# Reading the interface between a minibinder and an IrrE N-terminal-like protein

Let's begin with the surface the binder covers. Our target is an IrrE N-terminal-like domain-containing protein from Nocardiaceae, and the patch is mostly helical, with a short stretch of loop. One part offers rings: a proline, a histidine, a tyrosine and a phenylalanine. The other is rich in arginine, with a glutamate and a valine among the positive charges.

Here is the target: MAKSSKWHPWRYIRDHHPHLRVHFVDPAEGSAGHVTRRGIEIDKTCNQAERRSTLTHELTHYERGPVPDHPYFGPREERVVERLTARQLIELDHLVDALLWTRGRVNDDTAEELWVDLEVLETRIQHLTPRERDYVEREITRRQP

And here is the starting design, a minibinder of 63 residues: MSELEKILEKKAEEAIKSGDPEKILKFLELLMKIPEEEADDDFMVRIYKKAMEKYEEEMRKRQ

Backbone model:
Amino acid sequence: MAKSSKWHPWRYIRDHHPHLRVHFVDPAEGSAGHVTRRGIEIDKTCNQAERRSTLTHELTHYERGPVPDHPYFGPREERVVERLTARQLIELDHLVDALLWTRGRVNDDTAEELWVDLEVLETRIQHLTPRERDYVEREITRRQP
Amino acid sequence: MSELEKILEKKAEEAIKSGDPEKILKFLELLMKIPEEEADDDFMVRIYKKAMEKYEEEMRKRQ
């Protein structure tokens, strides 16, 4: 279990978007959340970790504006949102801690330690900057028994 | 920023400064031909949004 608290978007919304409403609604097929004119809607069946991840994802969309309705640029924007969301959900030191706990494995147990699903974890790792990757590798080597 | 991205930025600035919707559309067509792996997603979306905003502004003037 990580020593420092994980990112929680609720305080951020309160502080920076005090008029943005978050609603818990019946599940929509294929989506856990949406940005709407009424605010952000989250599937009411999400557990705490899923709520955190979904709210962070929708907040990222909210701050960046609408996804282009375009077959080339739309998917590019979605990838940007996914990368930014994964970065926000998984701080670098928490990633190091989780990897040490799982002995370097990148799997469902690692993701559970970080309160994310495996796809988010894989996205975070795949898009580490060279400086970040070097840091993670050095810390794991330094801290291995 | 890559050398390609620097070139694209200059071409975007030229198209936007022109104020000519046809030149802006031709620039956007150029962007769509760049292979996904050759330019950063965030860069490409930012430059698209900038050019598209100018295009829409110019089209509104011509109503």

Every structure here is modelled, and every effect on binding is judged by computation from the predicted interface, with nothing measured.

At the start, the binder's second helix lays Leu31 and Met32 against the target's aromatic rings, while the backbone of binder residues Leu31 and Ile34 hydrogen-bonds to target Tyr72. A loop then leads into the third helix, where binder Asp41 forms salt bridges with the target's Arg76, Arg79 and Arg83. We make each mutant from the running best and compare it with that design.

## Around the target's Arg76

Our first mutant combines A39T and V45I. In the binder's loop, Ala39 hydrogen-bonds through its backbone to target Arg76, and on the third helix, Val45 rests against target Arg76 and Glu77.

The pair is predicted to improve binding, so this becomes the running best. Thr39 keeps the backbone bond and adds a side-chain hydrogen bond to Arg76. Ile45 keeps the valine's partners and also reaches target Phe73, and binder Glu36 now leans on target Tyr72. The added hydroxyl and the longer nonpolar side chain could both help, but we can't divide the credit.

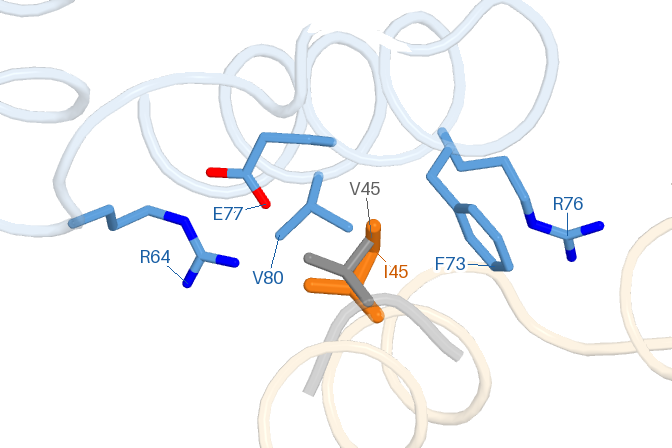
V45I, with the old side chain in gray, the new one in orange, and target Arg64, Phe73, Arg76, Glu77 and Val80 in blue. The close-ups each come from a single predicted structure, whose polar contacts are dashed; the text goes by what most predictions agree on, which may be fewer bonds.

Next, consider D40N with Y48G. The binder's loop residue Asp40 only grazes target Arg76 and Arg83, while Tyr48, on its third helix, lies against target Pro68 and Phe73.

Computed binding drops sharply, and we keep neither change. The binder adopts a different pose, with Asn40 hydrogen-bonding to target Arg133 and to the backbone of target Ile125, Gln126 and Leu128. Gly48 just brushes target Arg103 and Gly104. Glycine removes a ring and tends to destabilize a helix, which may loosen the original site, though the asparagine could contribute too.

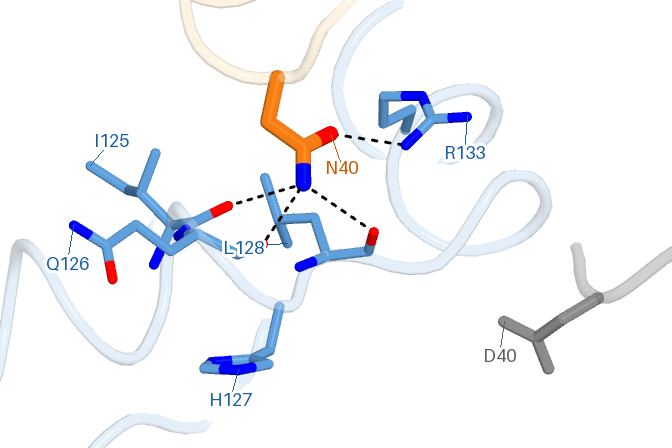
D40N near target Ile125, Gln126, His127, Leu128 and Arg133, with the old binder laid onto the new pose.

Now take E36Y with D41W. The binder's Glu36, in the loop, touches target Tyr72 and Arg76, makes a backbone hydrogen bond to Arg76, and pairs with the charge of Arg79. Binder Asp41 has its salt bridges to target Arg76, Arg79 and Arg83.

This mutant is expected to be a far weaker binder, and it can't be placed on the target with confidence. A likely reason is that bulky, neutral rings replace acids facing a strongly positive surface. The running best stays.

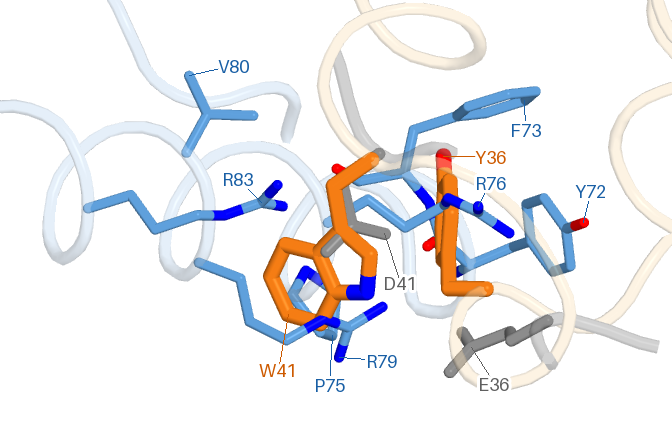
D41W and E36Y, laid onto the earlier design's pose, with target Tyr72, Phe73, Pro75, Arg76, Arg79, Val80 and Arg83.

## At and beyond the target's rings

What about Y48F on its own? The binder's Tyr48 sits against target Pro68 and Phe73, and this change removes only its hydroxyl.

It is predicted to impair binding, so the tyrosine stays. Phe48 touches the same target residues, which means the contacts don't explain the loss.

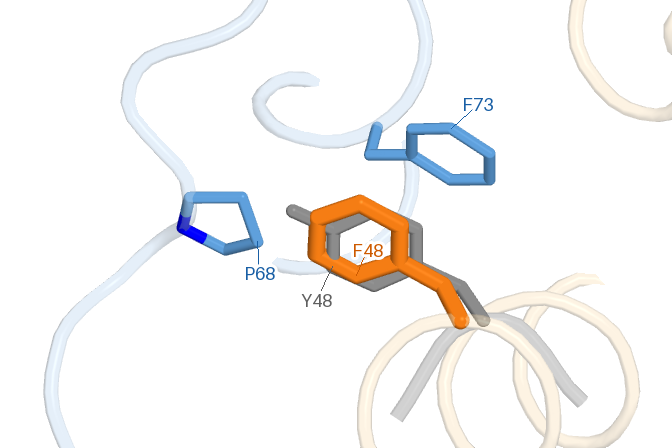
Y48F beside target Pro68 and Phe73.

With M52Y we move one turn farther along the binder's third helix, where Met52 has no consistent contact with the target.

Computed binding goes down, and we set the change aside. Tyr52 finds no steady partner either. An effect within the binder itself is possible, but the interface offers no explanation.

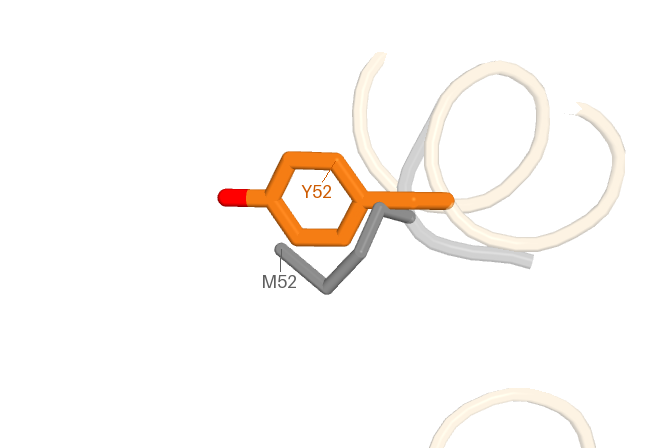
M52Y, with no target residue close enough to be drawn.

Over on the binder's second helix, we have M32A. Met32 spreads its long side chain across target His70, Tyr72 and Phe73.

The mutant is expected to be a stronger binder, and it takes over as the running best. Ala32 still touches Tyr72 and Phe73, but no longer His70. Notice that a contact disappears while the prediction improves. Perhaps methionine crowds these rings, and a small side chain that suits a helix fits more comfortably.

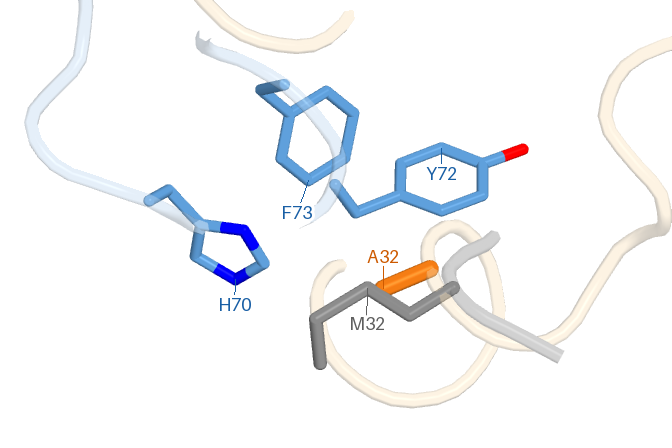
M32A next to target His70, Tyr72 and Phe73.

## Along the target's charged face

The next mutant pairs E36V with M44A. Binder Glu36 still contacts target Tyr72 and Arg76 and forms a salt bridge with Arg79. Met44, on the binder's third helix, also presses against Tyr72 and Arg76.

Computed binding goes up, and both changes join the running best. Val36 gives up the salt bridge but keeps the packing and the backbone hydrogen bond to Arg76, while Ala44 touches only Arg76. So the design can do without that salt bridge. Compact side chains may fit better around the target's tyrosine and arginine, although we can't say which change matters more.

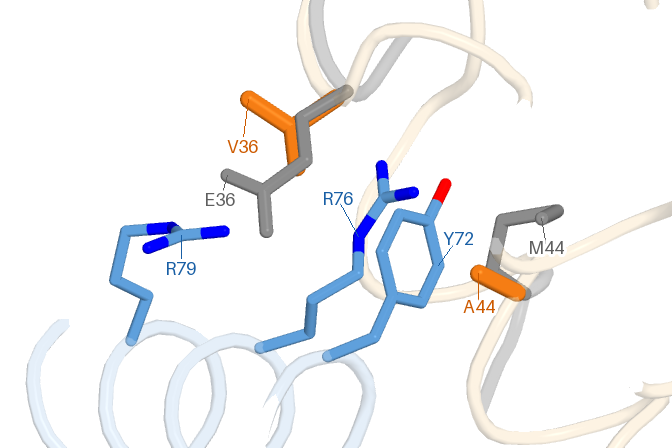
E36V and M44A with target Tyr72, Arg76 and Arg79.

Staying on the binder's third helix, we come to D42G with K49M. In the running best, Asp42 forms a salt bridge with target Arg83. Lys49 pairs with target Glu77 and hydrogen-bonds to the backbone of target Arg64, whose positive charge lies close to its own.

Together, these changes are predicted to impair binding severely, and neither is kept. No reliable pose emerges. Any relief of the repulsion near Arg64 is presumably outweighed by the lost polar interactions, by glycine loosening the helix, or by both.

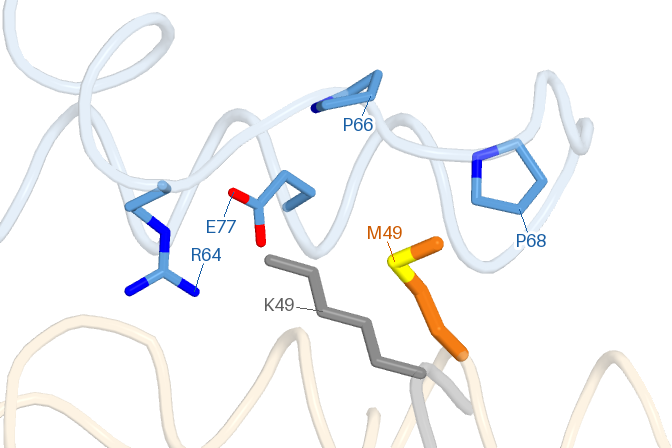
K49M among target Arg64, Pro66, Pro68 and Glu77.

Now we have T39S with I45N. Binder Thr39 holds target Arg76 through backbone and side-chain hydrogen bonds, and binder Ile45 nestles against target Phe73, Arg76 and Glu77.

We get a steep fall in computed binding, with no dependable placement, so the running best stands. Serine retains a hydroxyl, whereas asparagine puts a polar amide where valine and isoleucine both offer nonpolar packing. That makes I45N the more natural suspect, but this pair doesn't isolate it.

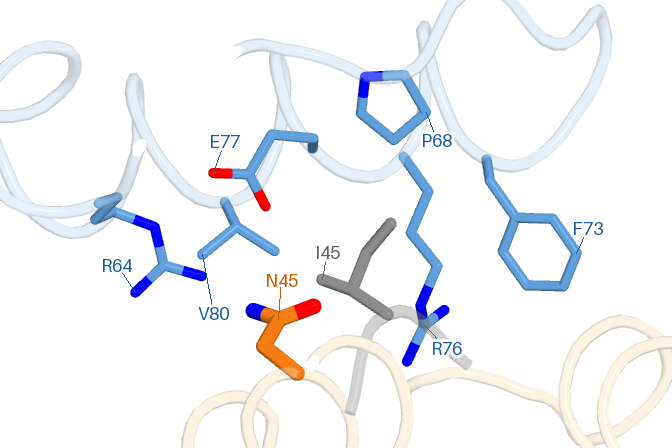
I45N surrounded by target Arg64, Pro68, Phe73, Arg76, Glu77 and Val80.

## Against the target's Pro68, Tyr72 and Phe73

Let's return to the binder's second helix for A32W. In the running best, Ala32 now rests on target Tyr72 alone.

The tryptophan mutant is expected to be a much weaker binder, and we keep alanine. There is no trustworthy pose to inspect, but we do have a trend: the predictions prefer alanine to methionine, and strongly prefer it to tryptophan. Limited room beside the target's rings would fit all three.

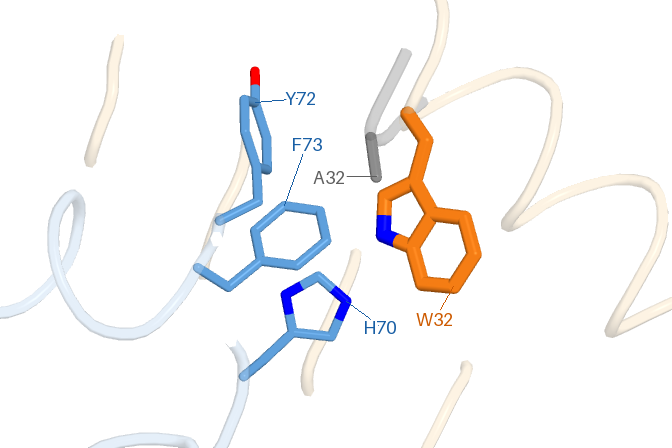
A32W alongside target His70, Tyr72 and Phe73.

Here is T39V combined with Y48F. Each change removes a hydroxyl from the binder, one from Thr39, which hydrogen-bonds to target Arg76, and one from Tyr48, which contacts target Pro68 and Phe73.

Computed binding declines, and the pair is dropped. Val39 keeps only the backbone bond to Arg76, while Phe48 keeps its partners and adds target Val67. Valine is close to threonine in shape, so the missing hydrogen bond is a plausible cost, though this mutant alone can't separate the changes.

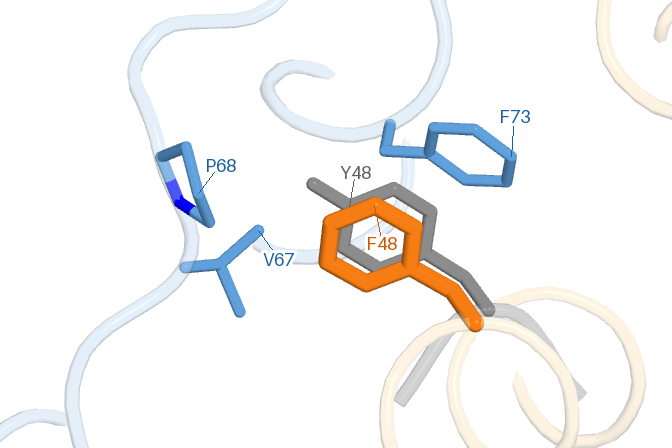
Y48F with target Val67, Pro68 and Phe73.

Then come P35W and Y48L. Pro35, in the binder's loop, makes only glancing contact with target Tyr72, and binder Tyr48 has its ring against target Pro68 and Phe73.

The combination is predicted to impair binding greatly, leaving the pose uncertain and the running best unchanged. Replacing a rigid proline with tryptophan could reshape the loop, and leucine may be a poor substitute for a flat ring.

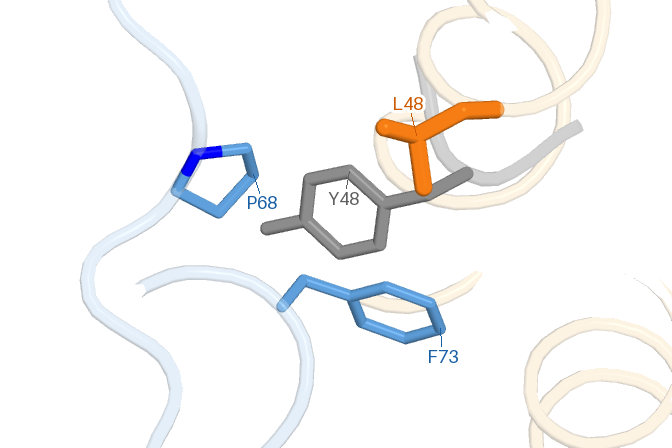
Y48L near target Pro68 and Phe73.

## From the target's Arg76 across to Pro68

Now look at L28W with A44K. Leu28, on the binder's second helix, scarcely reaches target Phe73, and Ala44, on its third, sits against target Arg76.

A far weaker binder is expected here, with no convincing pose, so we carry neither change forward. Lysine would bring a positive charge up to the arginine, and tryptophan might disturb the packing around the second helix. Either could be responsible.

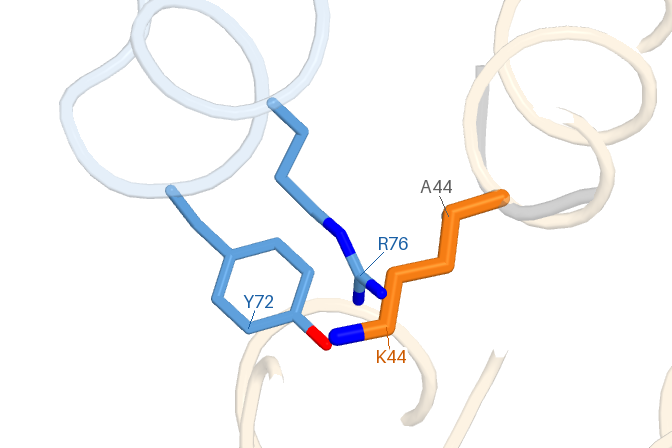
A44K, laid onto the earlier design's pose, with target Tyr72 and Arg76.

T39E is a single change in the binder's loop, where Thr39 uses both backbone and hydroxyl to hydrogen-bond to target Arg76.

Computed binding falls a long way, and threonine stays. The mutant can't be positioned reliably, even though glutamate and arginine carry opposite charges. We can infer that geometry matters here: the short threonine puts its hydroxyl in the right spot, and the longer glutamate may not fit.

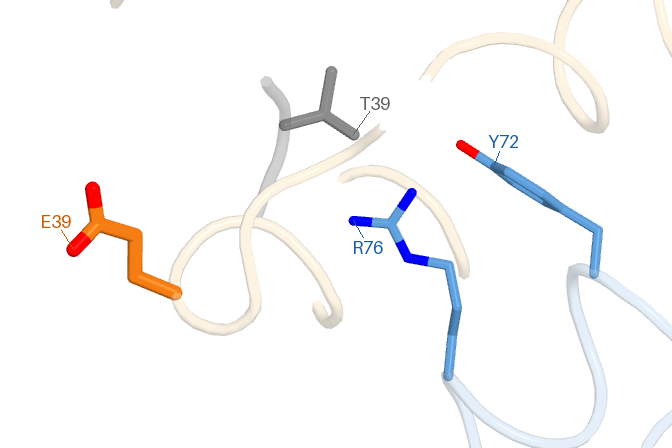
T39E, laid onto the earlier design's pose, beside target Tyr72 and Arg76.

We also meet Y48F alone again, now in a binder carrying Ala32, Val36 and Ala44. Its Tyr48 still lies against target Pro68 and Phe73.

Predicted binding is essentially unchanged, and the running best stays. Phe48 preserves both contacts, suggesting that the ring does most of the work, although the contacts don't tell us why this change is costly in the earlier design. The result also points to T39V as the likelier source of the loss when those two are combined.

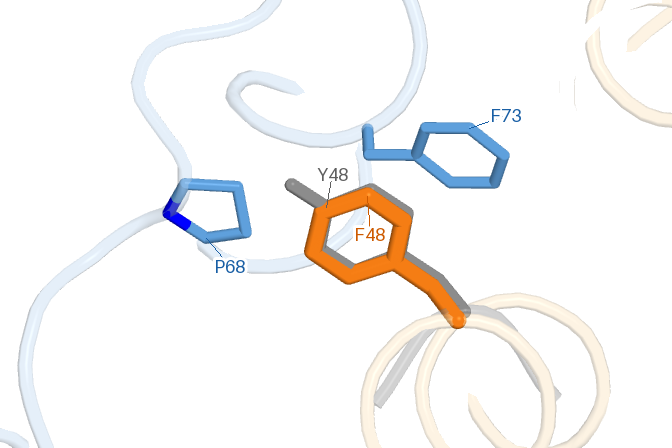
Y48F against target Pro68 and Phe73.

Next we take D40I with A44L. The binder's loop residue Asp40 lightly brushes target Arg76, and binder Ala44 rests on that same arginine.

This pair is predicted to weaken binding drastically, with no well-defined pose, and we leave it behind. Size alone is an incomplete explanation, since earlier designs accommodate methionine at position 44. Branched leucine may fit less easily, or Asp40 may support the loop's shape and its attraction to the positive surface.

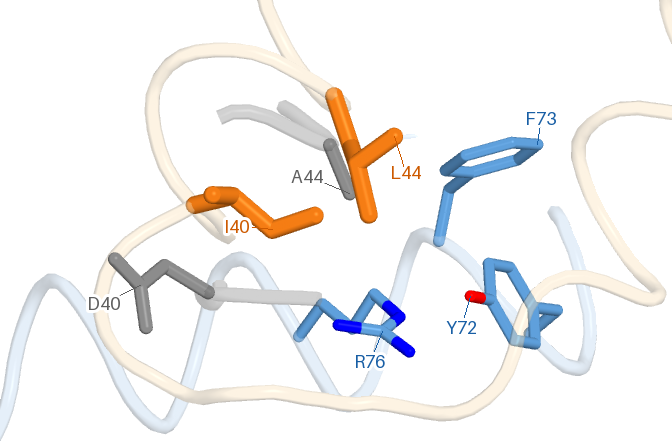
A44L and D40I with target Tyr72, Phe73 and Arg76.

## The interface as a whole

The best design overall carries M32A, E36V, A39T, M44A and V45I. It is expected to be a far stronger binder than the starting design, and its interface is predicted with confidence.

Here is its sequence: MSELEKILEKKAEEAIKSGDPEKILKFLELLAKIPVEETDDDFAIRIYKKAMEKYEEEMRKRQ

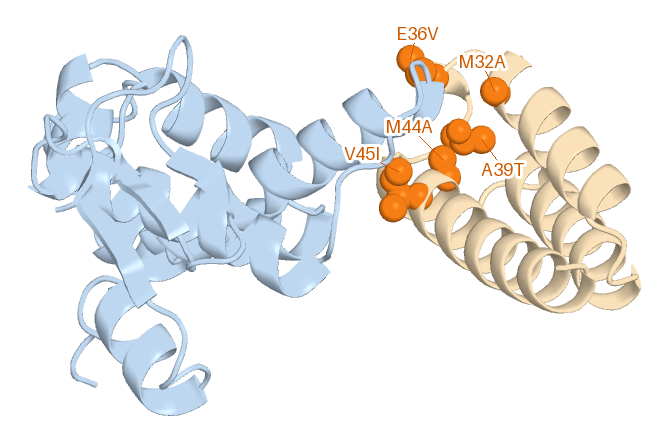
The whole final complex, with the target in pale blue, the binder in pale orange, and the side chains that differ from the start as orange spheres.

So what does this target want? The predictions favor a binder that surrounds target Arg76, with a threonine at position 39 for hydrogen bonding, compact valine and alanine at 36 and 44, and a nonpolar isoleucine at 45 that also reaches target Phe73. They favor keeping complementary charges on the third helix: binder Asp41 for target Arg76 and Arg79, Asp42 for target Arg83, and Lys49 for target Glu77. Much of that evidence comes from paired changes, so it supports combinations more firmly than single residues.

At the rings, the favored design keeps the backbone of binder Leu31 and Ile34 bonded to target Tyr72. It has a small side chain at 32 and an aromatic one at 48, where tyrosine is the safer choice. The predictions argue against tryptophan at 32, glutamate at 39 and tyrosine at 52. With less certainty about individual changes, they also disfavor valine at 39, lysine or leucine at 44, a polar residue at 45, glycine in the third helix, and large rings in the loop or in place of Asp41.